# Reading an antibody interface around a target lysine

Let's begin with a lysine. It sat in a loop between helices of our target, a DUF6456 domain-containing protein from Hyphomicrobiales, and both chains of an antibody Fv reached toward it. The structures were all computed, so please take every effect on binding as a prediction rather than a measurement.

The target: MASRGVLDPAQVAAADRFRALFEAMGGKGAGAIDYGRERVDGGKAREPITERQMNAGRELARCRDLLGARLYGLVCAVCGEGYALHEVAGKEKRARLVAADMLRMGLDDLAAMWRLATRR

The starting design: VH: EVQLVQSGAEVKKPGSSVKVSCKASGYIFLWHSISWVRQAPGQGLEWMGEINLIVRLVYYAQKFQGRVTITADESTSTAYMELSSLRSEDTAVYYCARSMRSSPWAFDYWGQGTLVTVSS VL: NFMLTQPHSVSESPGKTVTISCTRSSGSIRSNTVQWYQQRPGSAPTTVIYRYNERLSGVPDRFSGSIDSSSNSASLTISGLKTEDEADYYCQSWDSDVSEDVFGGGTKLTVL

Structure prediction before any mutation:
């Protein structure tokens, strides 16, 4: 998608920043860890998460709150885990086009939240 | 552990409708499409349709177009298949199946099946 | 629209090798990947092979898949047959022209 000019420079910058946050979390995303909590459960001590993971997790939680579960899930899959659009949108080609539009919308929202410049 | 657990067997009269549920657990529901496949007694597998949860698009086999409705409830991680205007030849075991994420053309987990009997 | 044709039944002795064919009626077998499913009596299907020749995790390596463009077919090969392999086997492929999954008619494998 990016190879055909589908994403503008601000969207690419948003995708790159999101990937860096996702990788800082060990590739798990916001929904895998209880961010802002550091606790031993009743039976066994849990390993504390690193400060880097906590900071990335809080920022990813902001992304999830901004985008909603659906757009966040798509951005995680494509930008975080590196899946192709057809791997996420399934086998039907109309669904791929819808997913591409959704991805652009999500990246626009992240670029705005992070005050990344939209290139003209 | 990935599980797809379907609702119990049903006995229906011709002309009525049936709605079968498929509750998913052990994975992120949004990230995998769900197909419905039926099998009449002594017969082969027959694909009915699929829902893509990321893009919220539904695809039906032409044979069932107009009689089948596939939906999902993300809050309960449950997919549904409703078949209306039931006939005796709709007697079958109905399966839900999850598409693989890396190869969405393939199913990797199947529900246990739901027997629907349409008796005159 | 294409159909996938399988032999109705095959049989072979324990320890031997059997091959189940899946022939595509129109368009190339290479146009859309072929998957294989096993269904033991009274049970739901389970996945054996995807993308022509990839085994799903946990499937024994005596199960293998292949394609033959000249006969426009895919094949499931089971070596070292065991009585537990007795089941129905289905091939499947996506028809992108009509947006439908197509299953073969199924093959009953008997291990004698």
């Amino acid at each position: 998608m990016a190879s055909r000019g589908v994403l503008d420079p601000a969207q690419v910058a948003a995708a790159d920043r999101f990937r860096a946050l996702f990788e800082a979390m060990g590739g798990k995303g916001a929904g895998a860890i209880d961010y802002g909590r550091e606790r031993v459960d009743g039976g066994k001590a849990r390993e504390p998460i690193t400060e880097r993971q906590m900071n990335a997790g809080r920022e990813l939680a902001r992304c999830r709150d901004l985008l909603g579960a659906r757009l966040y899930g798509l951005v995680c899959a494509v930008c975080g885990e590196g899946y192709a659009l057809h791997e996420v949108a399934g086998k039907e080609k109309r669904a791929r086009l819808v997913a591409a539009d959704m991805l652009r919308m999500g990246l626009d929202d992240l670029a705005a939240m992070w005050r990344l410049a939209t290139r003209r | 552990e990935v599980q797809l657990v379907q609702s119990g067997a049903e006995v229906k009269k011709p002309g009525s409708s049936v709605k079968v549920s498929c509750k998913a657990s052990g994975y992120i529901f949004l990230w995998h499409s769900i197909s419905w496949v039926r099998q009449a007694p002594g017969q082969g597998l027959e694909w009915m349709g699929e829902i893509n949860l990321i893009v919220r698009l539904v695809y039906y086999a032409q044979k069932f177009q107009g009689r089948v409705t596939i939906t999902a409830d993300e809050s309960t991680s449950t997919a549904y298949m409703e078949l209306s205007s039931l006939r005796s030849e709709d007697t079958a075991v109905y399966y839900c199946a999850r598409s693989m994420r890396s190869s969405p053309w393939a199913f990797d987990y199947w529900g246990q099946g739901t027997l629907v009997t349409v008796s005159s | 629209n294409f159909m996938l044709t399988q032999p109705h039944s095959v049989s072979e002795s324990p320890g031997k090798t059997v091959t189940i064919s899946c022939t595509r009626s129109s368009g190339s077998i290479r146009s859309n990947t072929v998957q294989w499913y096993q269904q033991r009596p009274g049970s739901a299907p389970t996945t054996v092979i995807y993308r022509y020749n990839e085994r799903l995790s946990g499937v024994p390596d005596r199960f293998s898949g292949s394609i033959d463009s000249s006969s426009n077919s895919a094949s499931l090969t089971i070596s070292g047959l065991k009585t537990e392999d007795e089941a129905d086997y289905y091939c499947q492929s996506w028809d992108s022209d009509v947006s439908e999954d197509v299953f073969g008619g199924g093959t009953k494998l008997t291990v004698l």

Numbering runs sequentially along each chain and follows no antibody scheme. Binder residues carry the label VH or VL, and unlabelled ones belong to the target.

Our lysine, Lys91, began with salt bridges to VH Glu50 and VL Asp101. Nearby, VH Val55 and VH Leu57 lay along the helix that follows its loop. This design was our first running best.

## Round 1: VH F107L

The VH F107L variant's predicted affinity was lower than that of the running best. VH Phe107, in CDR-H3, had only grazed Lys91, and the leucine variant could not be placed reliably on the target. Perhaps the ring supported the antibody's own structure, but its target contacts did not explain the loss.

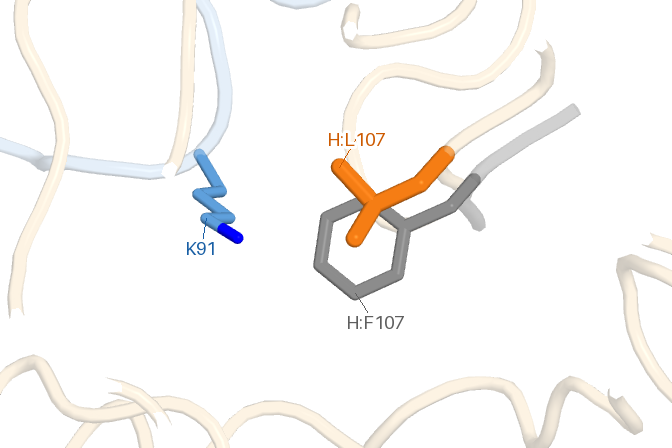
VH F107L beside Lys91, with the old side chain in gray, the new one in orange and the target in blue. Here and below, any dashes link polar atoms that lie close in one sampled model; a bond that most other predictions lack is treated as absent in the text.

## Round 2: VL W94E

After VL W94E, the computed affinity fell. The CDR-L3 tryptophan had rested against Lys91 and Glu92, and with glutamate no dependable binding geometry emerged. An acid near a lysine may sound attractive, but this one gave up a broad packing surface and may have been repelled by Glu92.

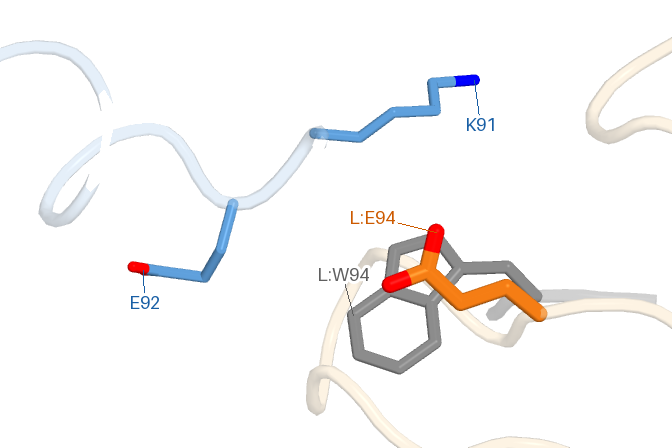
VL W94E with target Lys91 and Glu92.

## Round 3: VH E50R

Against the target, the VH E50R form was predicted to perform worse than the running best. It reversed the charge of the CDR-H2 residue that had formed a salt bridge with Lys91. The resulting complex was too uncertain to read, though repulsion between arginine and lysine was a likely cause.

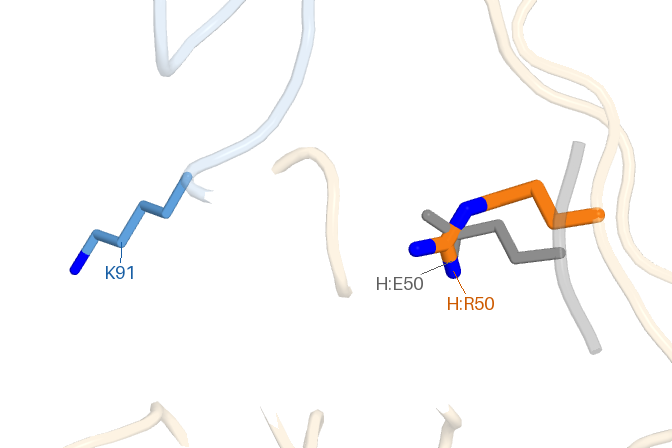
VH E50R with target Lys91.

## Round 4: VH W105E

If tested, VH W105E was expected to come out ahead of the running best. The CDR-H3 tryptophan had leaned on His86 and Lys91, whereas the glutamate kept only the lysine contact. Its negative charge plausibly suited that neighbor, although no salt bridge appeared.

Meanwhile, over in CDR-H1, VH Trp31 gained a hydrogen bond to the Gly73 backbone and settled against Cys76 and Tyr83. Some of the benefit may therefore have arisen away from the substitution, which was carried forward.

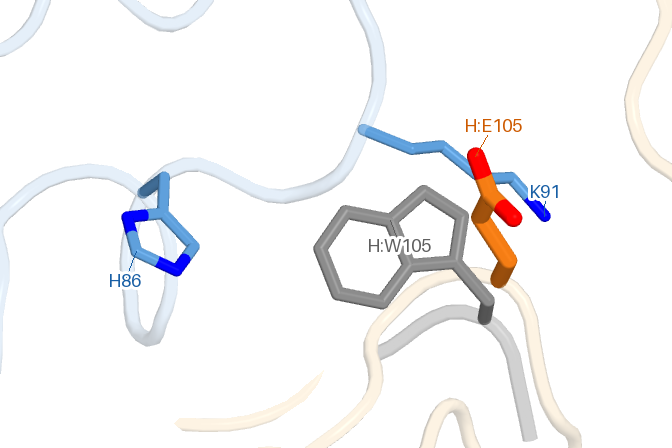
VH W105E with target His86 and Lys91.

## Round 5: VH Y59K

For VH Y59K versus the running best, the computed verdict was worse binding. The CDR-H2 tyrosine had lain against Glu92, but lysine found no lasting partner, despite its complementary charge. VH Trp31 also lost its Gly73 hydrogen bond and its Tyr83 contact, and VH Arg101 lost a hydrogen bond to Tyr83. Opposite charge alone apparently could not replace the packing.

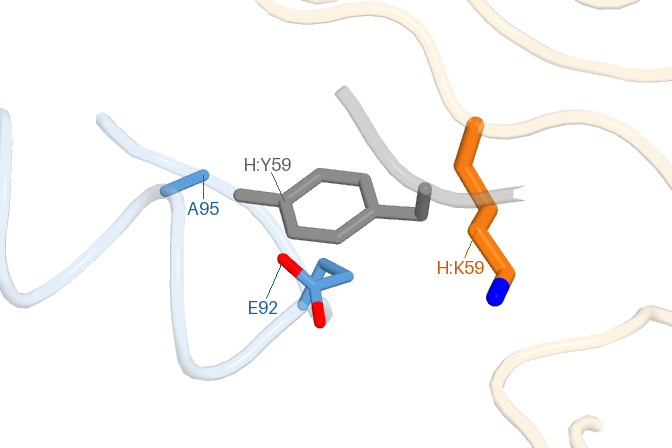
VH Y59K with target Glu92 and Ala95.

## Round 6: VH L53A

Predicted binding under VH L53A was greatly improved. Yet leucine and alanine alike only brushed Arg70 from this CDR-H2 position, and contacts were actually lost between VH Val55 and Met102 and between VH Leu57 and Arg94. So the contacts did not explain the gain. A smaller side chain may have relieved crowding in the loop, but that is conjecture. The substitution joined VH W105E in the running best.

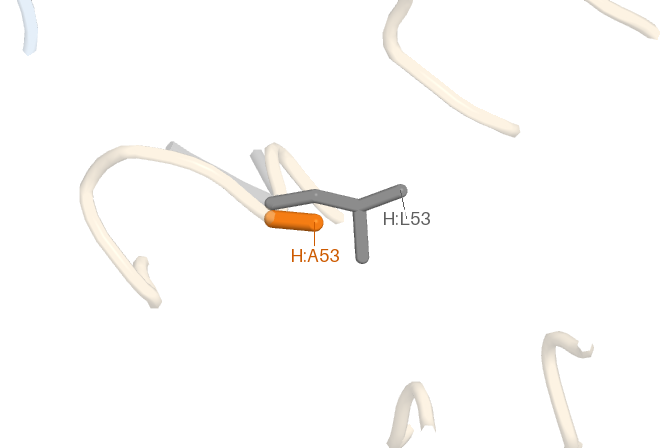
VH L53A, with no target residue near enough to be drawn.

## Round 7: VH S33Q

The VH S33Q variant's modelled affinity was higher than that of the running best. In CDR-H1, serine had scarcely reached Gly90, while the longer glutamine made a hydrogen bond to the Val88 backbone. VH Asn52 gave up its own bond to that backbone, along with its packing against Ala89.

Elsewhere, the Met102 and Arg94 contacts returned, and the framework residue VH Glu74 met Arg70. Glutamine's reach and polar tip probably suited this spot, and it was carried forward too.

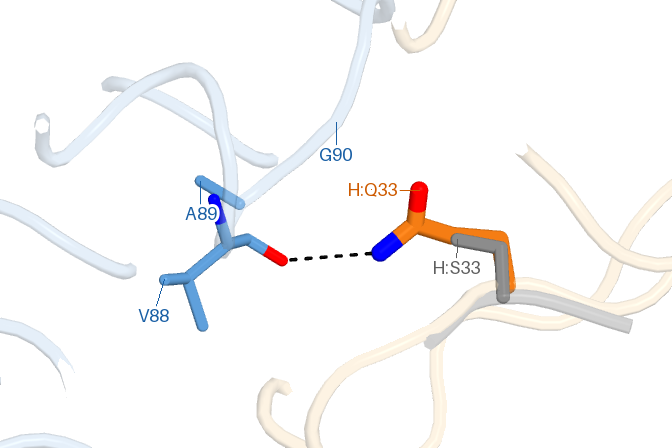
VH S33Q with target Val88, Ala89 and Gly90.

## Round 8: VL D101W

After VL D101W, the predicted affinity was far lower. The CDR-L3 aspartate had formed a salt bridge with Lys91, and tryptophan merely lay against that lysine. Notice that the VH Glu50 salt bridge went as well, as did the contact between VH Arg101 and Glu87. The bulky ring seemingly disrupted the charge pairing around Lys91, and packing was a poor exchange.

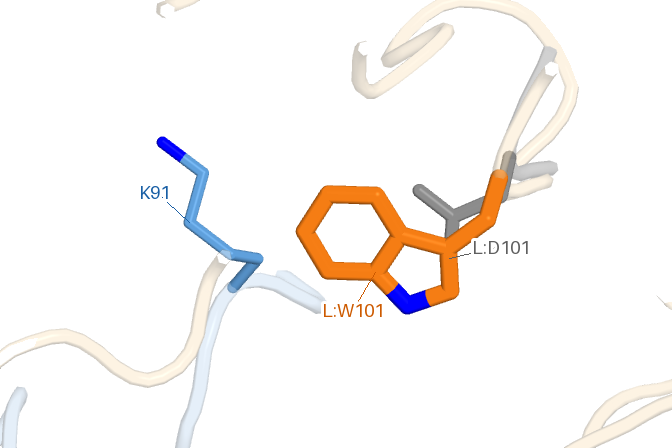
VL D101W with target Lys91.

## Round 9: VL S96R

Against the target, the VL S96R form was computed to perform about on a par with the running best. This CDR-L3 serine had made only glancing contact with Lys93, and arginine held on to nothing consistently. There was apparently little to lose at this edge of the site, and the serine stayed.

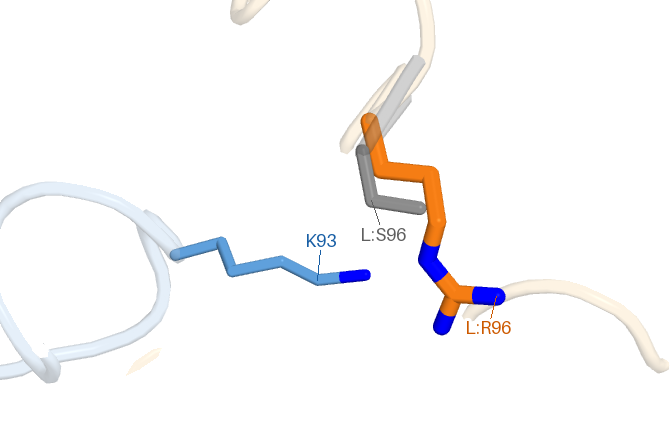
VL S96R with target Lys93.

## Round 10: VH Q33Y

Put to the test, VH Q33Y was expected to finish far behind the running best. Tyrosine pressed against Gly90 and Lys91 and even hydrogen-bonded to the lysine, but glutamine's bond to the Val88 backbone was gone. Serine had lacked that bond too, so the size of this loss may also have reflected a large ring intruding beside Lys91. New contacts need not make a better design.

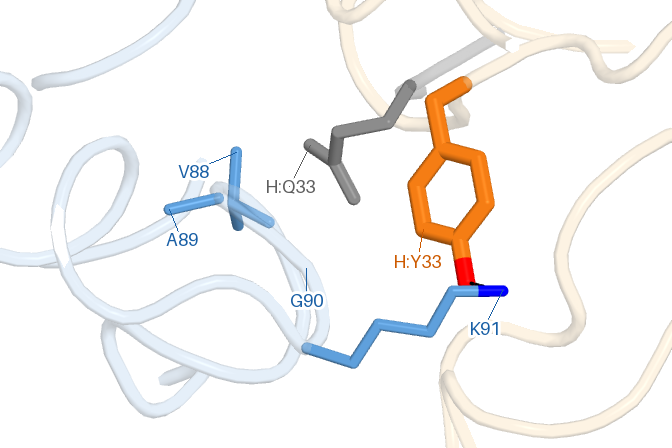
VH Q33Y with target Val88, Ala89, Gly90 and Lys91.

## Round 11: VH R101Q

For VH R101Q versus the running best, the prediction was roughly equivalent binding. The CDR-H3 arginine had touched Tyr83 and Glu87, with a hydrogen bond to the tyrosine. Glutamine stayed against Tyr83 and bonded to the Glu87 backbone instead. That looked like an even trade, and the arginine remained.

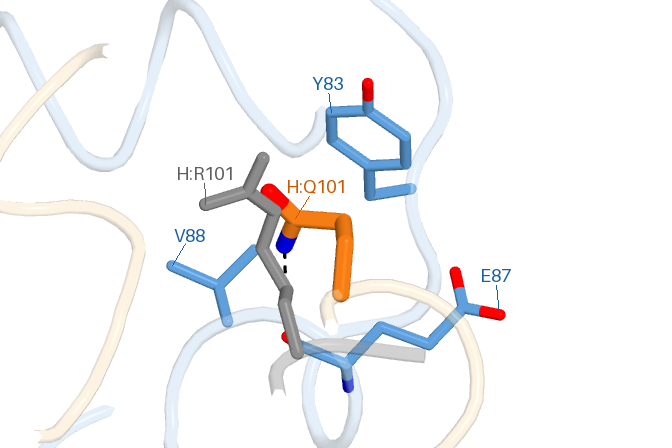
VH R101Q with target Tyr83, Glu87 and Val88.

## Round 12: VH Y59P

Modelled binding under VH Y59P was essentially preserved. Proline sat against Glu92 as tyrosine had, and VH Ile54 picked up a contact with Met102. Recall that lysine here had lost the Glu92 contact and fared worse, which suggested that keeping it mattered more than having an aromatic ring. The running best was unchanged.

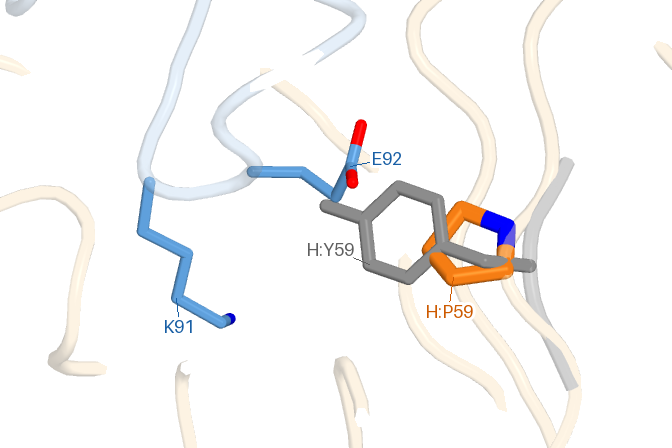
VH Y59P with target Lys91 and Glu92.

## Round 13: VL D101Q

Compared with the running best, the VL D101Q variant had lower predicted affinity. The salt bridge to Lys91 dwindled to a faint contact. Although the backbone of VH Pro104 gained a hydrogen bond to the lysine, VH Glu105 lost its packing there and VL Ser99 lost its bond to Glu92. With both an amide and an aromatic ring falling short, aspartate's charge was the likely asset.

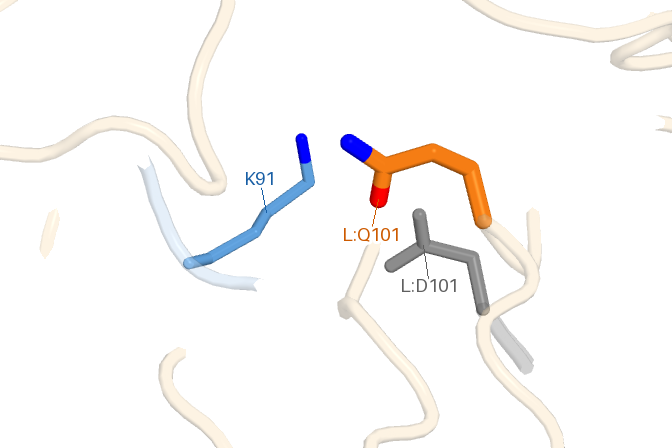
VL D101Q with target Lys91.

## Round 14: VH W31N

After VH W31N, the computed affinity dropped. The CDR-H1 tryptophan had spread across Cys76, Ala77, Glu81 and Tyr83 while bonding to the Gly73 backbone. Asparagine kept no stable contact, presumably because it was too small to span that mostly helical patch.

The bond from VH Gln33 to Val88 also disappeared, as did the contacts of VH Ile54 with Leu74 and VH Glu74 with Arg70. VH Leu30 reached Ala69 and VL Trp94 bonded to the Lys91 backbone, but these gains evidently did not compensate.

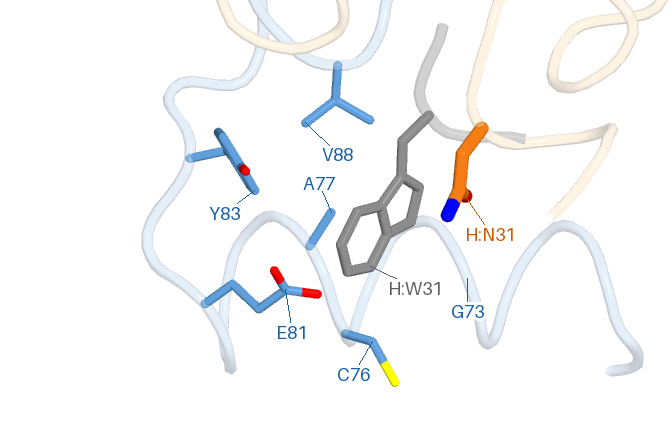
VH W31N with target Gly73, Cys76, Ala77, Glu81, Tyr83 and Val88.

## Round 15: VH Y59F

Against the target, the VH Y59F form was predicted to do about as well as the running best. Phenylalanine kept the contact with Glu92, so the tyrosine hydroxyl appeared dispensable, in keeping with the proline result. Tyrosine was retained.

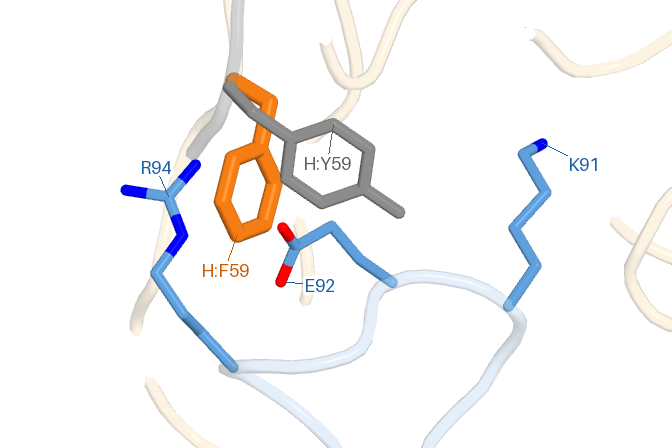
VH Y59F with target Lys91, Glu92 and Arg94.

## Round 16: VH S102T

If tested, VH S102T was expected to come out roughly level with the running best. Serine and threonine both just skimmed Glu87 from CDR-H3. The extra methyl group seemed neither to help nor to obstruct, and the substitution was not kept.

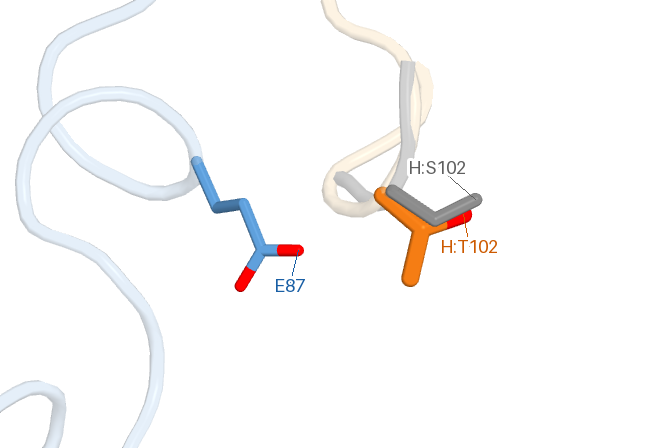
VH S102T with target Glu87.

## What this target wants from a binder

The best design overall combined VH W105E + VH L53A + VH S33Q, and it was predicted to bind far better than the start.

Its sequence: VH: EVQLVQSGAEVKKPGSSVKVSCKASGYIFLWHQISWVRQAPGQGLEWMGEINAIVRLVYYAQKFQGRVTITADESTSTAYMELSSLRSEDTAVYYCARSMRSSPEAFDYWGQGTLVTVSS VL: NFMLTQPHSVSESPGKTVTISCTRSSGSIRSNTVQWYQQRPGSAPTTVIYRYNERLSGVPDRFSGSIDSSSNSASLTISGLKTEDEADYYCQSWDSDVSEDVFGGGTKLTVL

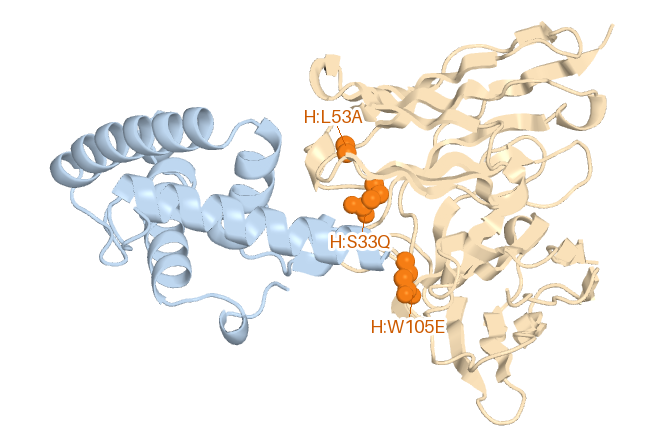
The whole final complex, with the target in pale blue, the binder in pale orange and the side chains that differ from the start as orange spheres.

That brings us back to our lysine. The predictions favored acids around Lys91: salt bridges from VH Glu50 and VL Asp101, with VH Glu105 alongside. They favored broad aromatic surfaces at VL Trp94, against Lys91 and Glu92, and at VH Trp31, across the patch from Gly73 to Tyr83. They also preferred a slender polar side chain, VH Gln33, reaching the Val88 backbone, and a small one, VH Ala53, for reasons the contacts left open.

At VH position 59, tyrosine, phenylalanine and proline all served to meet Glu92, and the substitutions tried at VH Arg101, VH Ser102 and VL Ser96 made little difference. Hydrophobic VH Ile54, VH Val55 and VH Leu57 lay against the target's helices, but they were never varied.

As for what to avoid, the predictions argued against neutralizing or reversing the salt-bridging acids, placing a bulky ring at VH position 33, or putting lysine at VH position 59. They likewise disfavored trading VH Trp31 or VL Trp94 for a smaller polar residue, or VH Phe107 for leucine.